# Designing a minibinder for a tetratricopeptide repeat protein

The target is a tetratricopeptide repeat protein from Alphaproteobacteria, or possibly one domain of it.

Target sequence: MTADLVPVQTEAPRFEDIVETYLARDYIKAGKFAESLVHEAGAIQGFLLSLIGLCRSGNARRAQQLAEIASRRLRPNDPWSADLVELAVGWQKVDALLSEELNGTAHCQILFYGAVAAVNGGDKANARDLLRQAIDLDAPCLELYLAQRESAHLESEDG

Starting binder: MDAKEAIIIIKAIYEKSKEGEVSPEDIKILREALEELKRLASSLDKIEYYIALSFLQQYSRQTPNDELKEIFDEAVEEIAS

Folding the sequences together gives this model.
């Protein structure tokens, strides 16, 4: 008798898959990636999007717990990523992180994750303003594209 | 070589830079992979394009090697131009 060939989900989620899941607004699936990403070294955007997925799928408490774990791990050697994690879950403020020394990509990232935190906190007016600023920066980064999509979605909800 | 293969090579050299010296040969390989990625940029879909930029921008920010930091910054600028 051959062994039962049950598919085993052994791979870490690919960054492309996380981005595509988030853009499809499948927040339950996006949020499920967070557990496997909380300890990962690497591009922080996958984890950030998975935290947003948790917040938007009714799992905000879990998002807070994972953000605390990640921020404490990141802070000593990657304070920038720790700041973005805290921003995404609403523990940091856009104004506290913005400075004239930021390059355009960093500026756009702060605006986008701050805007998402504002949406999740129920302040859609502030979120729209932050997204507009991110789009106007036109920095060549993932968060520009995400900001365009988020802004378009917020506008469709008003219509 | 496709964009995924180029990114694998680029990542390997970035990871080496975090753990030790990067040789002149490594830099040549890096530049060749980045030129290939630049050549492929117009054929990438939007998600692939921005993901590639995200990796380069991460590597620029996190590499301790000043020469590589400049190489990554130039590549982002050239790809996005």
């Amino acid at each position: 008798m051959t062994a039962d060939l049950v598919p085993v989900q052994t791979e870490a989620p690919r960054f492309e898959d996380i981005v595509e899941t988030y853009l499809a607004r499948d927040y339950i699936k996006a949020g499920k990636f967070a557990e496997s990403l909380v300890h990962e070294a690497g591009a922080i955007q996958g984890f950030l999007l998975s935290l947003i997925g948790l917040c938007r799928s009714g799992n905000a408490r879990r998002a807070q717990q994972l953000a605390e774990i990640a921020s404490r791990r990141l802070r000593p050697n990657d304070p920038w990523s720790a700041d973005l994690v805290e921003l995404a879950v609403g523990w940091q403020k856009v104004d506290a992180l913005l400075s004239e020394e930021l390059n355009g990509t960093a500026h756009c990232q702060i605006l986008f994750y701050g805007a998402v935190a504002a949406v999740n906190g129920g302040d859609k007016a502030n979120a729209r303003d932050l997204l507009r600023q991110a789009i106007d920066l036109d920095a060549p980064c993932l968060e520009l594209y995400l900001a365009q999509r988020e802004s378009a979605h917020l506008e469709s909800e008003d219509g | 070589m496709d964009a995924k293969e180029a990114i694998i090579i680029i990542k390997a050299i970035y990871e080496k830079s975090k753990e030790g010296e990067v040789s002149p040969e490594d830099i040549k390989i890096l530049r060749e992979a980045l030129e290939e990625l630049k050549r492929l940029a117009s054929s990438l879909d939007k998600i692939e394009y921005y993901i590639a930029l995200s990796f380069l921008q991460q590597y620029s920010r996190q590499t301790p090697n000043d020469e590589l930091k400049e190489i990554f910054d130039e590549a982002v600028e050239e790809i996005a131009s």

Every structure and binding outcome here comes from prediction, and none has been measured.

1. Do Arg61Tyr and Gln62Trp, in the binder's third helix, hurt or help binding? They are predicted to hurt it badly. Arg61 forms a salt bridge with the target's Asp78, packs against its Trp80 and hydrogen-bonds to its Ser81, while Gln62 also hydrogen-bonds to Asp78. Tyrosine only grazes Asp78 and tryptophan simply rests on it, so the acid loses both polar partners, a likely cost. The starting design remains the incumbent, the best so far.

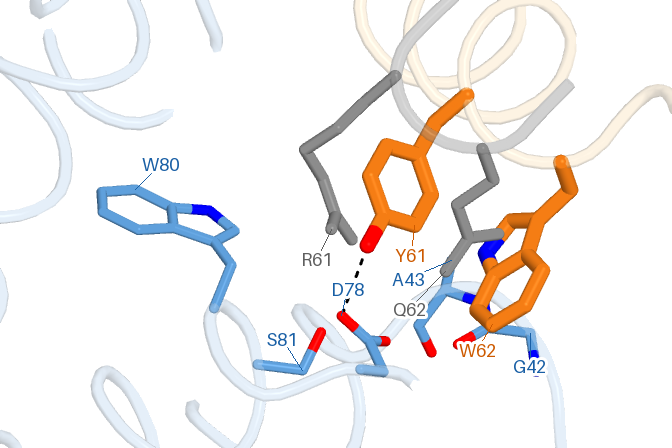
Arg61Tyr and Gln62Trp near the target's Asp78, Trp80 and Ser81, with old side chains gray, new ones orange and target residues blue. These views use one predicted model apiece and draw its polar contacts as dashes; the text follows the consensus of the predictions, so the two can differ.

2. Should we expect Ile51Val and Gln58Asn to boost binding? Yes, a boost is predicted. Both shorten side chains on the third helix. Valine keeps the target's Phe15 and Glu16 but gives up Val19, while the binder's Ile47 picks up Glu16 and Val19. Asparagine trades packing on the target's Ala43 for a hydrogen bond to its Gln45. Either replacement could be responsible, and both enter the incumbent.

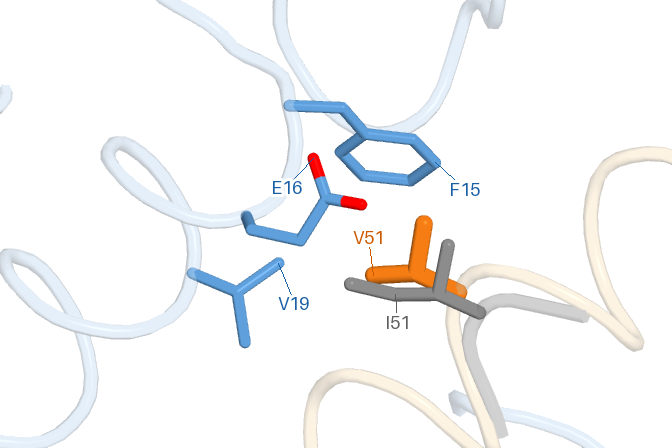
Ile51Val beside the target's Phe15, Glu16 and Val19.

3. Do Leu53Trp and Arg61Lys make this a weaker binder? Yes, far weaker by prediction. The model can no longer place the binder reliably, so there are no new contacts to read. Tryptophan may be too bulky where leucine lies against the target's Pro140, or lysine, though positive, may not reproduce arginine's several interactions. The incumbent stays.

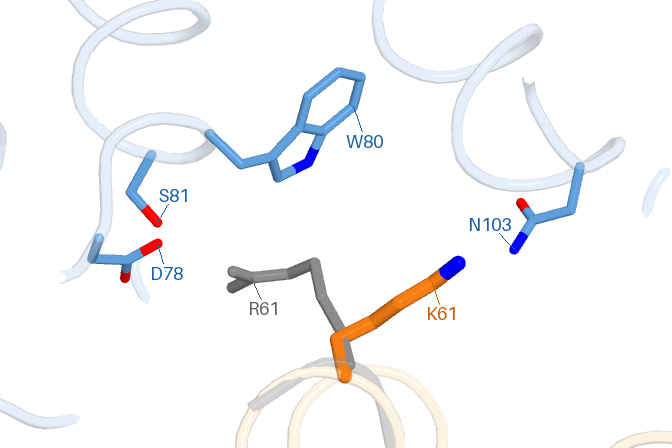
Arg61Lys, with the variant laid onto the earlier design's pose, near the target's Asp78, Trp80 and Ser81.

4. Do Lys46Glu and Tyr50Lys reduce affinity? Yes, the predicted drop is large, and again no trustworthy bound arrangement emerges. In the incumbent, Lys46 lies against the target's Tyr145, and Tyr50 covers its Cys141, Leu142 and Tyr145. Swapping a ring for a charge on this largely hydrophobic patch is a plausible cause, though the charge reversal at 46 may contribute. Neither is kept.

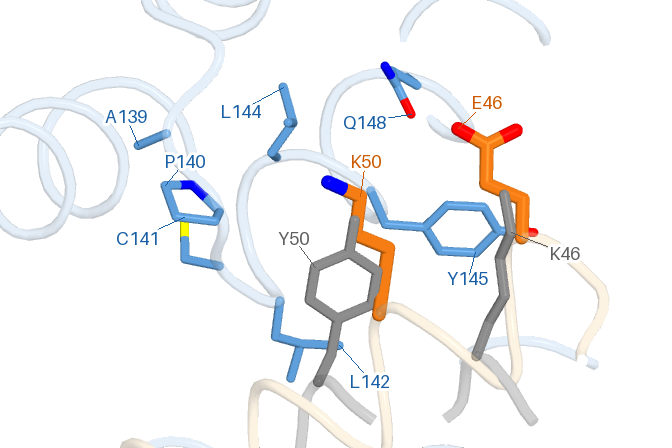
Tyr50Lys and Lys46Glu near the target's Cys141, Leu142 and Tyr145.

5. Do Lys46Ile and Arg61Asn help or hurt? They hurt severely in the prediction and are dropped. Isoleucine still packs on the target's Tyr145, but the short, neutral asparagine loses Asp78 and Ser81 and only brushes Trp80. The contacts point toward position 61, although the pair cannot be separated.

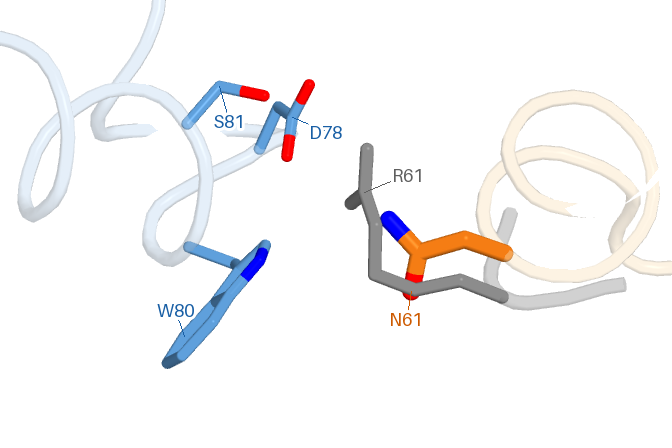
Arg61Asn near the target's Asp78, Trp80 and Ser81.

6. Is a boost likely from Val51Ile and Arg61His? No, expect a decline. Histidine hydrogen-bonds to the target's Asp78 and packs on it and Trp80, but the salt bridge and the Ser81 bond are gone. The restored isoleucine regains the target's Val19, while the binder's Ile47 shifts from Glu16, Val19 and Glu20 toward Tyr145. Both replacements may cost something, and the incumbent holds.

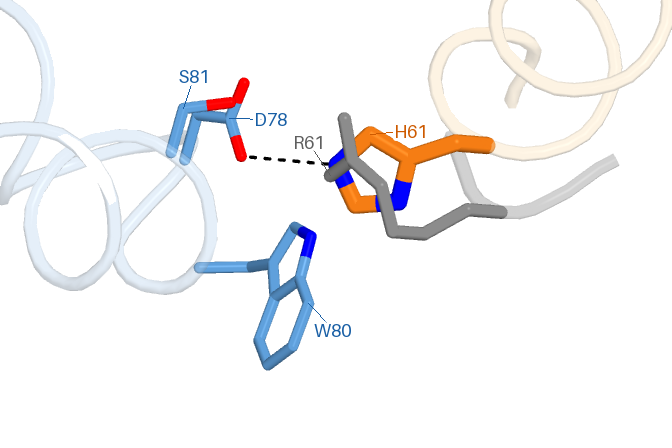
Arg61His beside the target's Asp78, Trp80 and Ser81.

7. Does Lys46Arg weaken the binder? No, predicted binding is essentially unchanged. Arginine lies against the target's Tyr145 as lysine does, and the two long, positive side chains appear interchangeable here. With nothing gained, Lys46 stays.

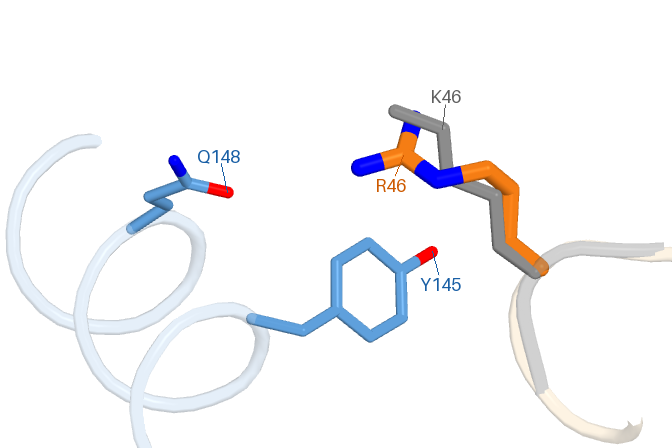
Lys46Arg near the target's Tyr145 and Gln148.

8. Does Gln57Tyr lower affinity? No, it leaves computed affinity about as it is. Glutamine hydrogen-bonds to the target's Thr105 and the backbone of its Pro140. Tyrosine instead bonds to Asn103 and packs on Asn103 and Thr105. Meanwhile the binder's Ser54 leaves the target's Phe15 for a bond to the Leu142 backbone, and the binder's Val76 meets Pro140. Gains seem to balance losses, and the incumbent keeps glutamine.

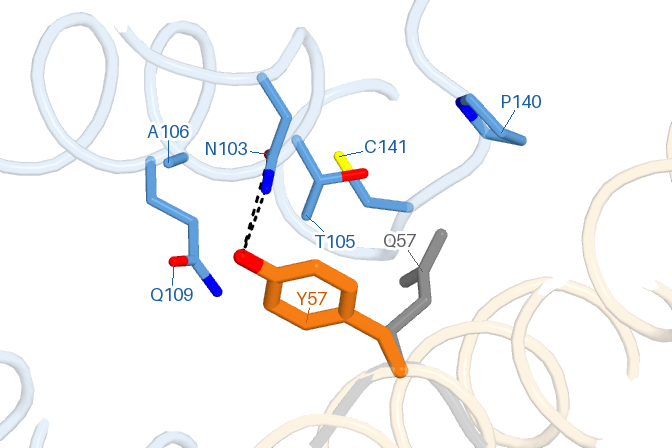
Gln57Tyr near the target's Asn103, Thr105 and Pro140.

9. Do Val51Phe and Ala80Trp hurt or help? They are predicted to hurt greatly. On the binder's fourth helix, tryptophan extends alanine's contact with the target's Pro140 to Asp138, Ala139 and Leu144. Yet phenylalanine at 51 retains only the target's Phe15, the binder's Ser54 and Phe55 come off that ring, and Arg61 loses its bond to Ser81. Added bulk at either site may push the third helix out of place. Both are discarded.

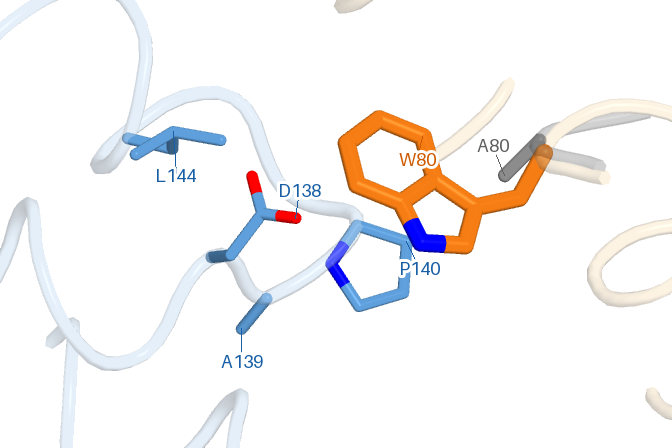
Ala80Trp against the target's Asp138, Ala139, Pro140 and Leu144.

10. Should we expect Ser54Ala to strengthen binding? Yes, a gain is predicted. Serine, midway along the third helix, packs on the target's Phe15, whereas alanine touches both Phe15 and Leu142. A methyl group probably suits these hydrophobic neighbors better than a hydroxyl, which is costly to bury, and alanine also favors helices. The replacement joins the incumbent.

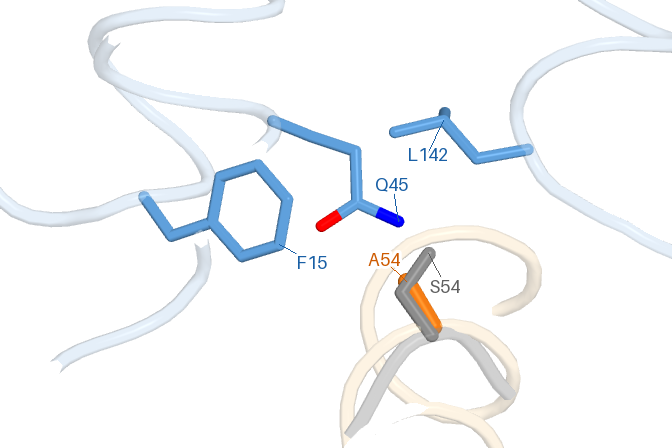
Ser54Ala near the target's Phe15, Gln45 and Leu142.

11. Does Lys4Tyr make for a weaker binder? No, modelled binding stays about level. Lys4, on the first helix, sits near the target's Arg14, a like charge. Tyrosine removes that pairing and packs on the arginine, so the lack of benefit suggests the repulsion matters little. The incumbent is unchanged.

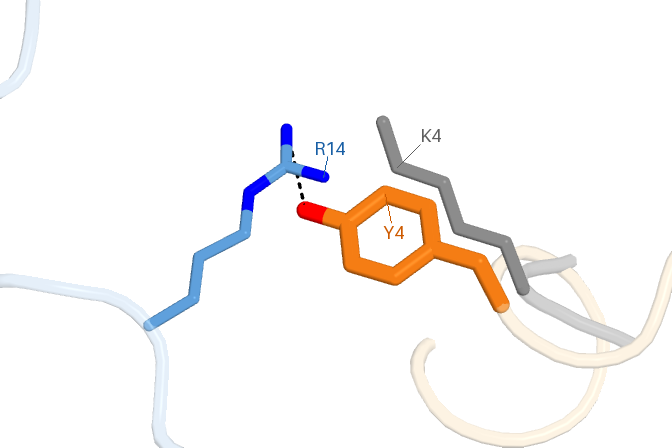
Lys4Tyr beside the target's Arg14.

12. Do Ile47Thr and Glu48Leu reduce affinity? No, predicted affinity hardly moves. Ile47 packs on the target's Glu16, Val19, Glu20 and Leu23. Threonine keeps Val19 and Glu20 and adds a hydrogen bond to the latter, perhaps offsetting the lost packing, while the binder's Asp45 comes near that same acid. Position 48 has no lasting target contact either way. The pair is not adopted.

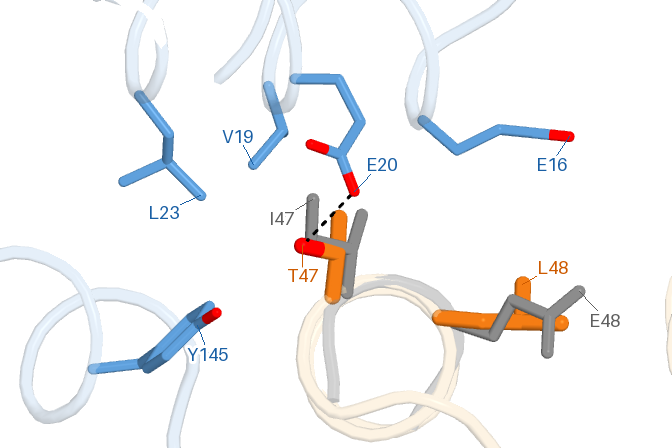
Ile47Thr and Glu48Leu near the target's Glu16, Val19, Glu20 and Leu23.

13. Does Ile8Glu help or hurt? Neither, according to the prediction. This first-helix position makes no consistent contact with the target as isoleucine or glutamate, which probably explains why so different a side chain passes unnoticed. Ile8 stays.

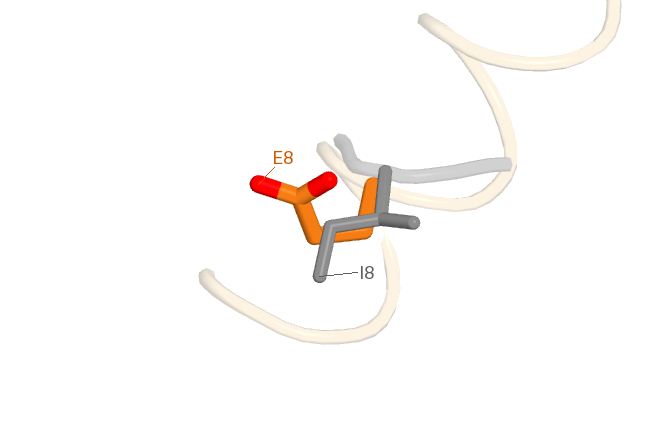
Ile8Glu, with no target residue close enough to be drawn.

14. Should Arg61Met improve binding? No, expect a decline. Methionine is long but uncharged, and it makes only glancing contact with the target's Trp80, Ala106 and Gln109, losing Asp78 and Ser81. This step isolates position 61 and suggests that length cannot substitute for arginine's charged, hydrogen-bonding tip. The incumbent keeps Arg61.

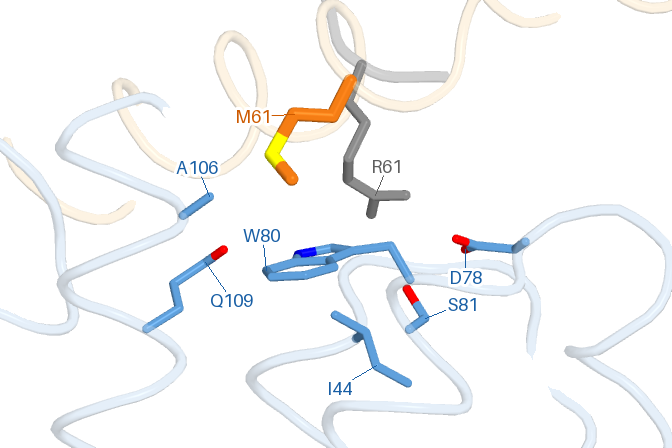
Arg61Met near the target's Asp78, Trp80, Ala106 and Gln109.

15. Does Gln57Asp weaken the binder? Yes, it is predicted to be much weaker. Aspartate loses both of glutamine's hydrogen bonds and scarcely reaches the target's Thr105. The binder's Ala54 also loses Leu142, and its Gln62 loses the bond to Asp78. Since tyrosine is tolerated here, the likely trouble is a short, charged side chain that offers nothing in exchange. Gln57 stays.

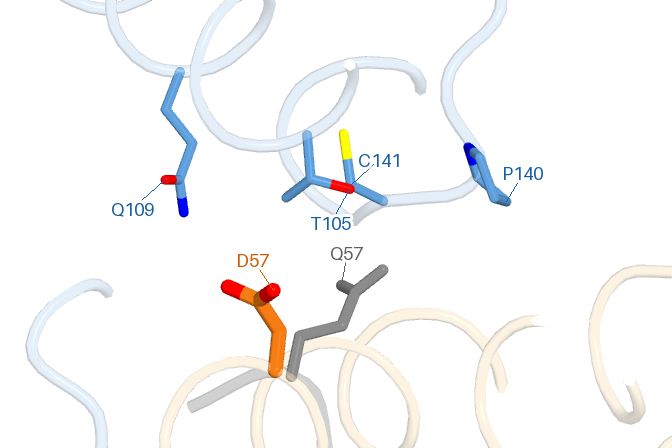
Gln57Asp near the target's Thr105, Gln109 and Pro140.

16. Do Lys4Tyr and Gln62Leu cut affinity? No, they leave predicted affinity much as it is. Tyrosine again rests on the target's Arg14, leucine packs on its Asp78 instead of hydrogen-bonding, and the binder's Phe55 gains contact with Ala43. Because Lys4Tyr alone changes little, the Gln62 bond looks dispensable while Arg61 is present. Neither is carried forward.

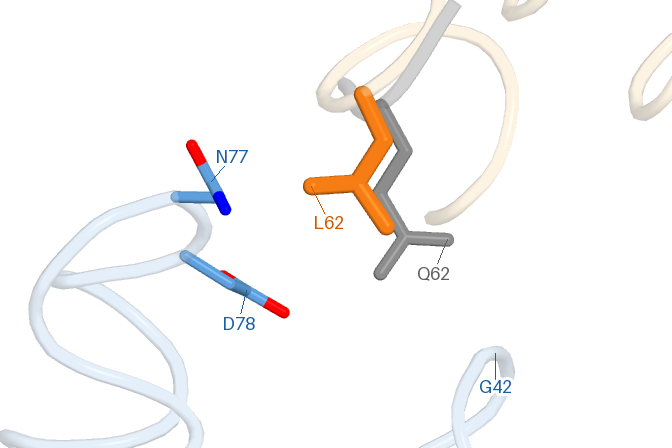
Gln62Leu near the target's Gly42, Asn77 and Asp78.

The best design overall is the incumbent from step 10, carrying Ile51Val, Gln58Asn and Ser54Ala. It is predicted to bind better than the starting design, with a confidently modelled interface.

Final binder: MDAKEAIIIIKAIYEKSKEGEVSPEDIKILREALEELKRLASSLDKIEYYVALAFLQNYSRQTPNDELKEIFDEAVEEIAS

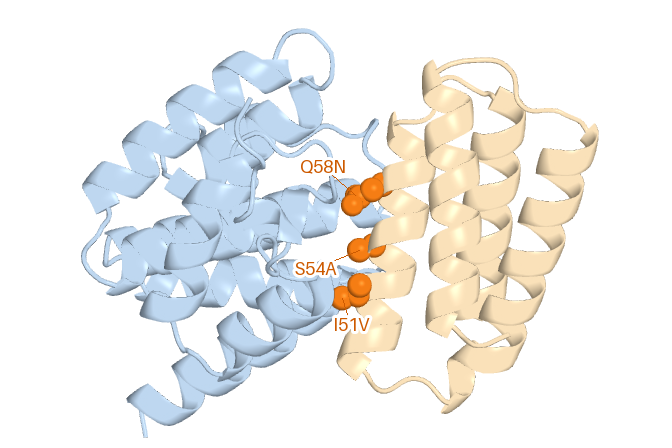
The whole final complex, with the target pale blue, the binder pale orange and side chains that differ from the start as orange spheres.

The predictions favor a binder whose third helix carries the interface. They prefer arginine at binder position 61, facing the target's Asp78, Trp80 and Ser81, and every variant without it fares worse. Position 57 appears to need a side chain long enough to hydrogen-bond at or near the target's Thr105, as glutamine and tyrosine do. Small, nonpolar alanine suits position 54, against the target's Phe15 and Leu142. Valine at 51, beside Phe55 on that same Phe15 ring, and asparagine at 58, bonded to the target's Gln45, are favored as a pair. The binder's Tyr50 and Leu53 are worth keeping on the target's surface from Pro140 to Tyr145, though neither is tested alone.

The predictions argue against aspartate at binder position 57 and, less certainly because the replacements come in pairs, against lysine at 50 and large rings at 51, 53 and 80. Positions 4, 8, 47, 48 and 62 accept some change without predicted gain, and 46 takes lysine or arginine about equally well.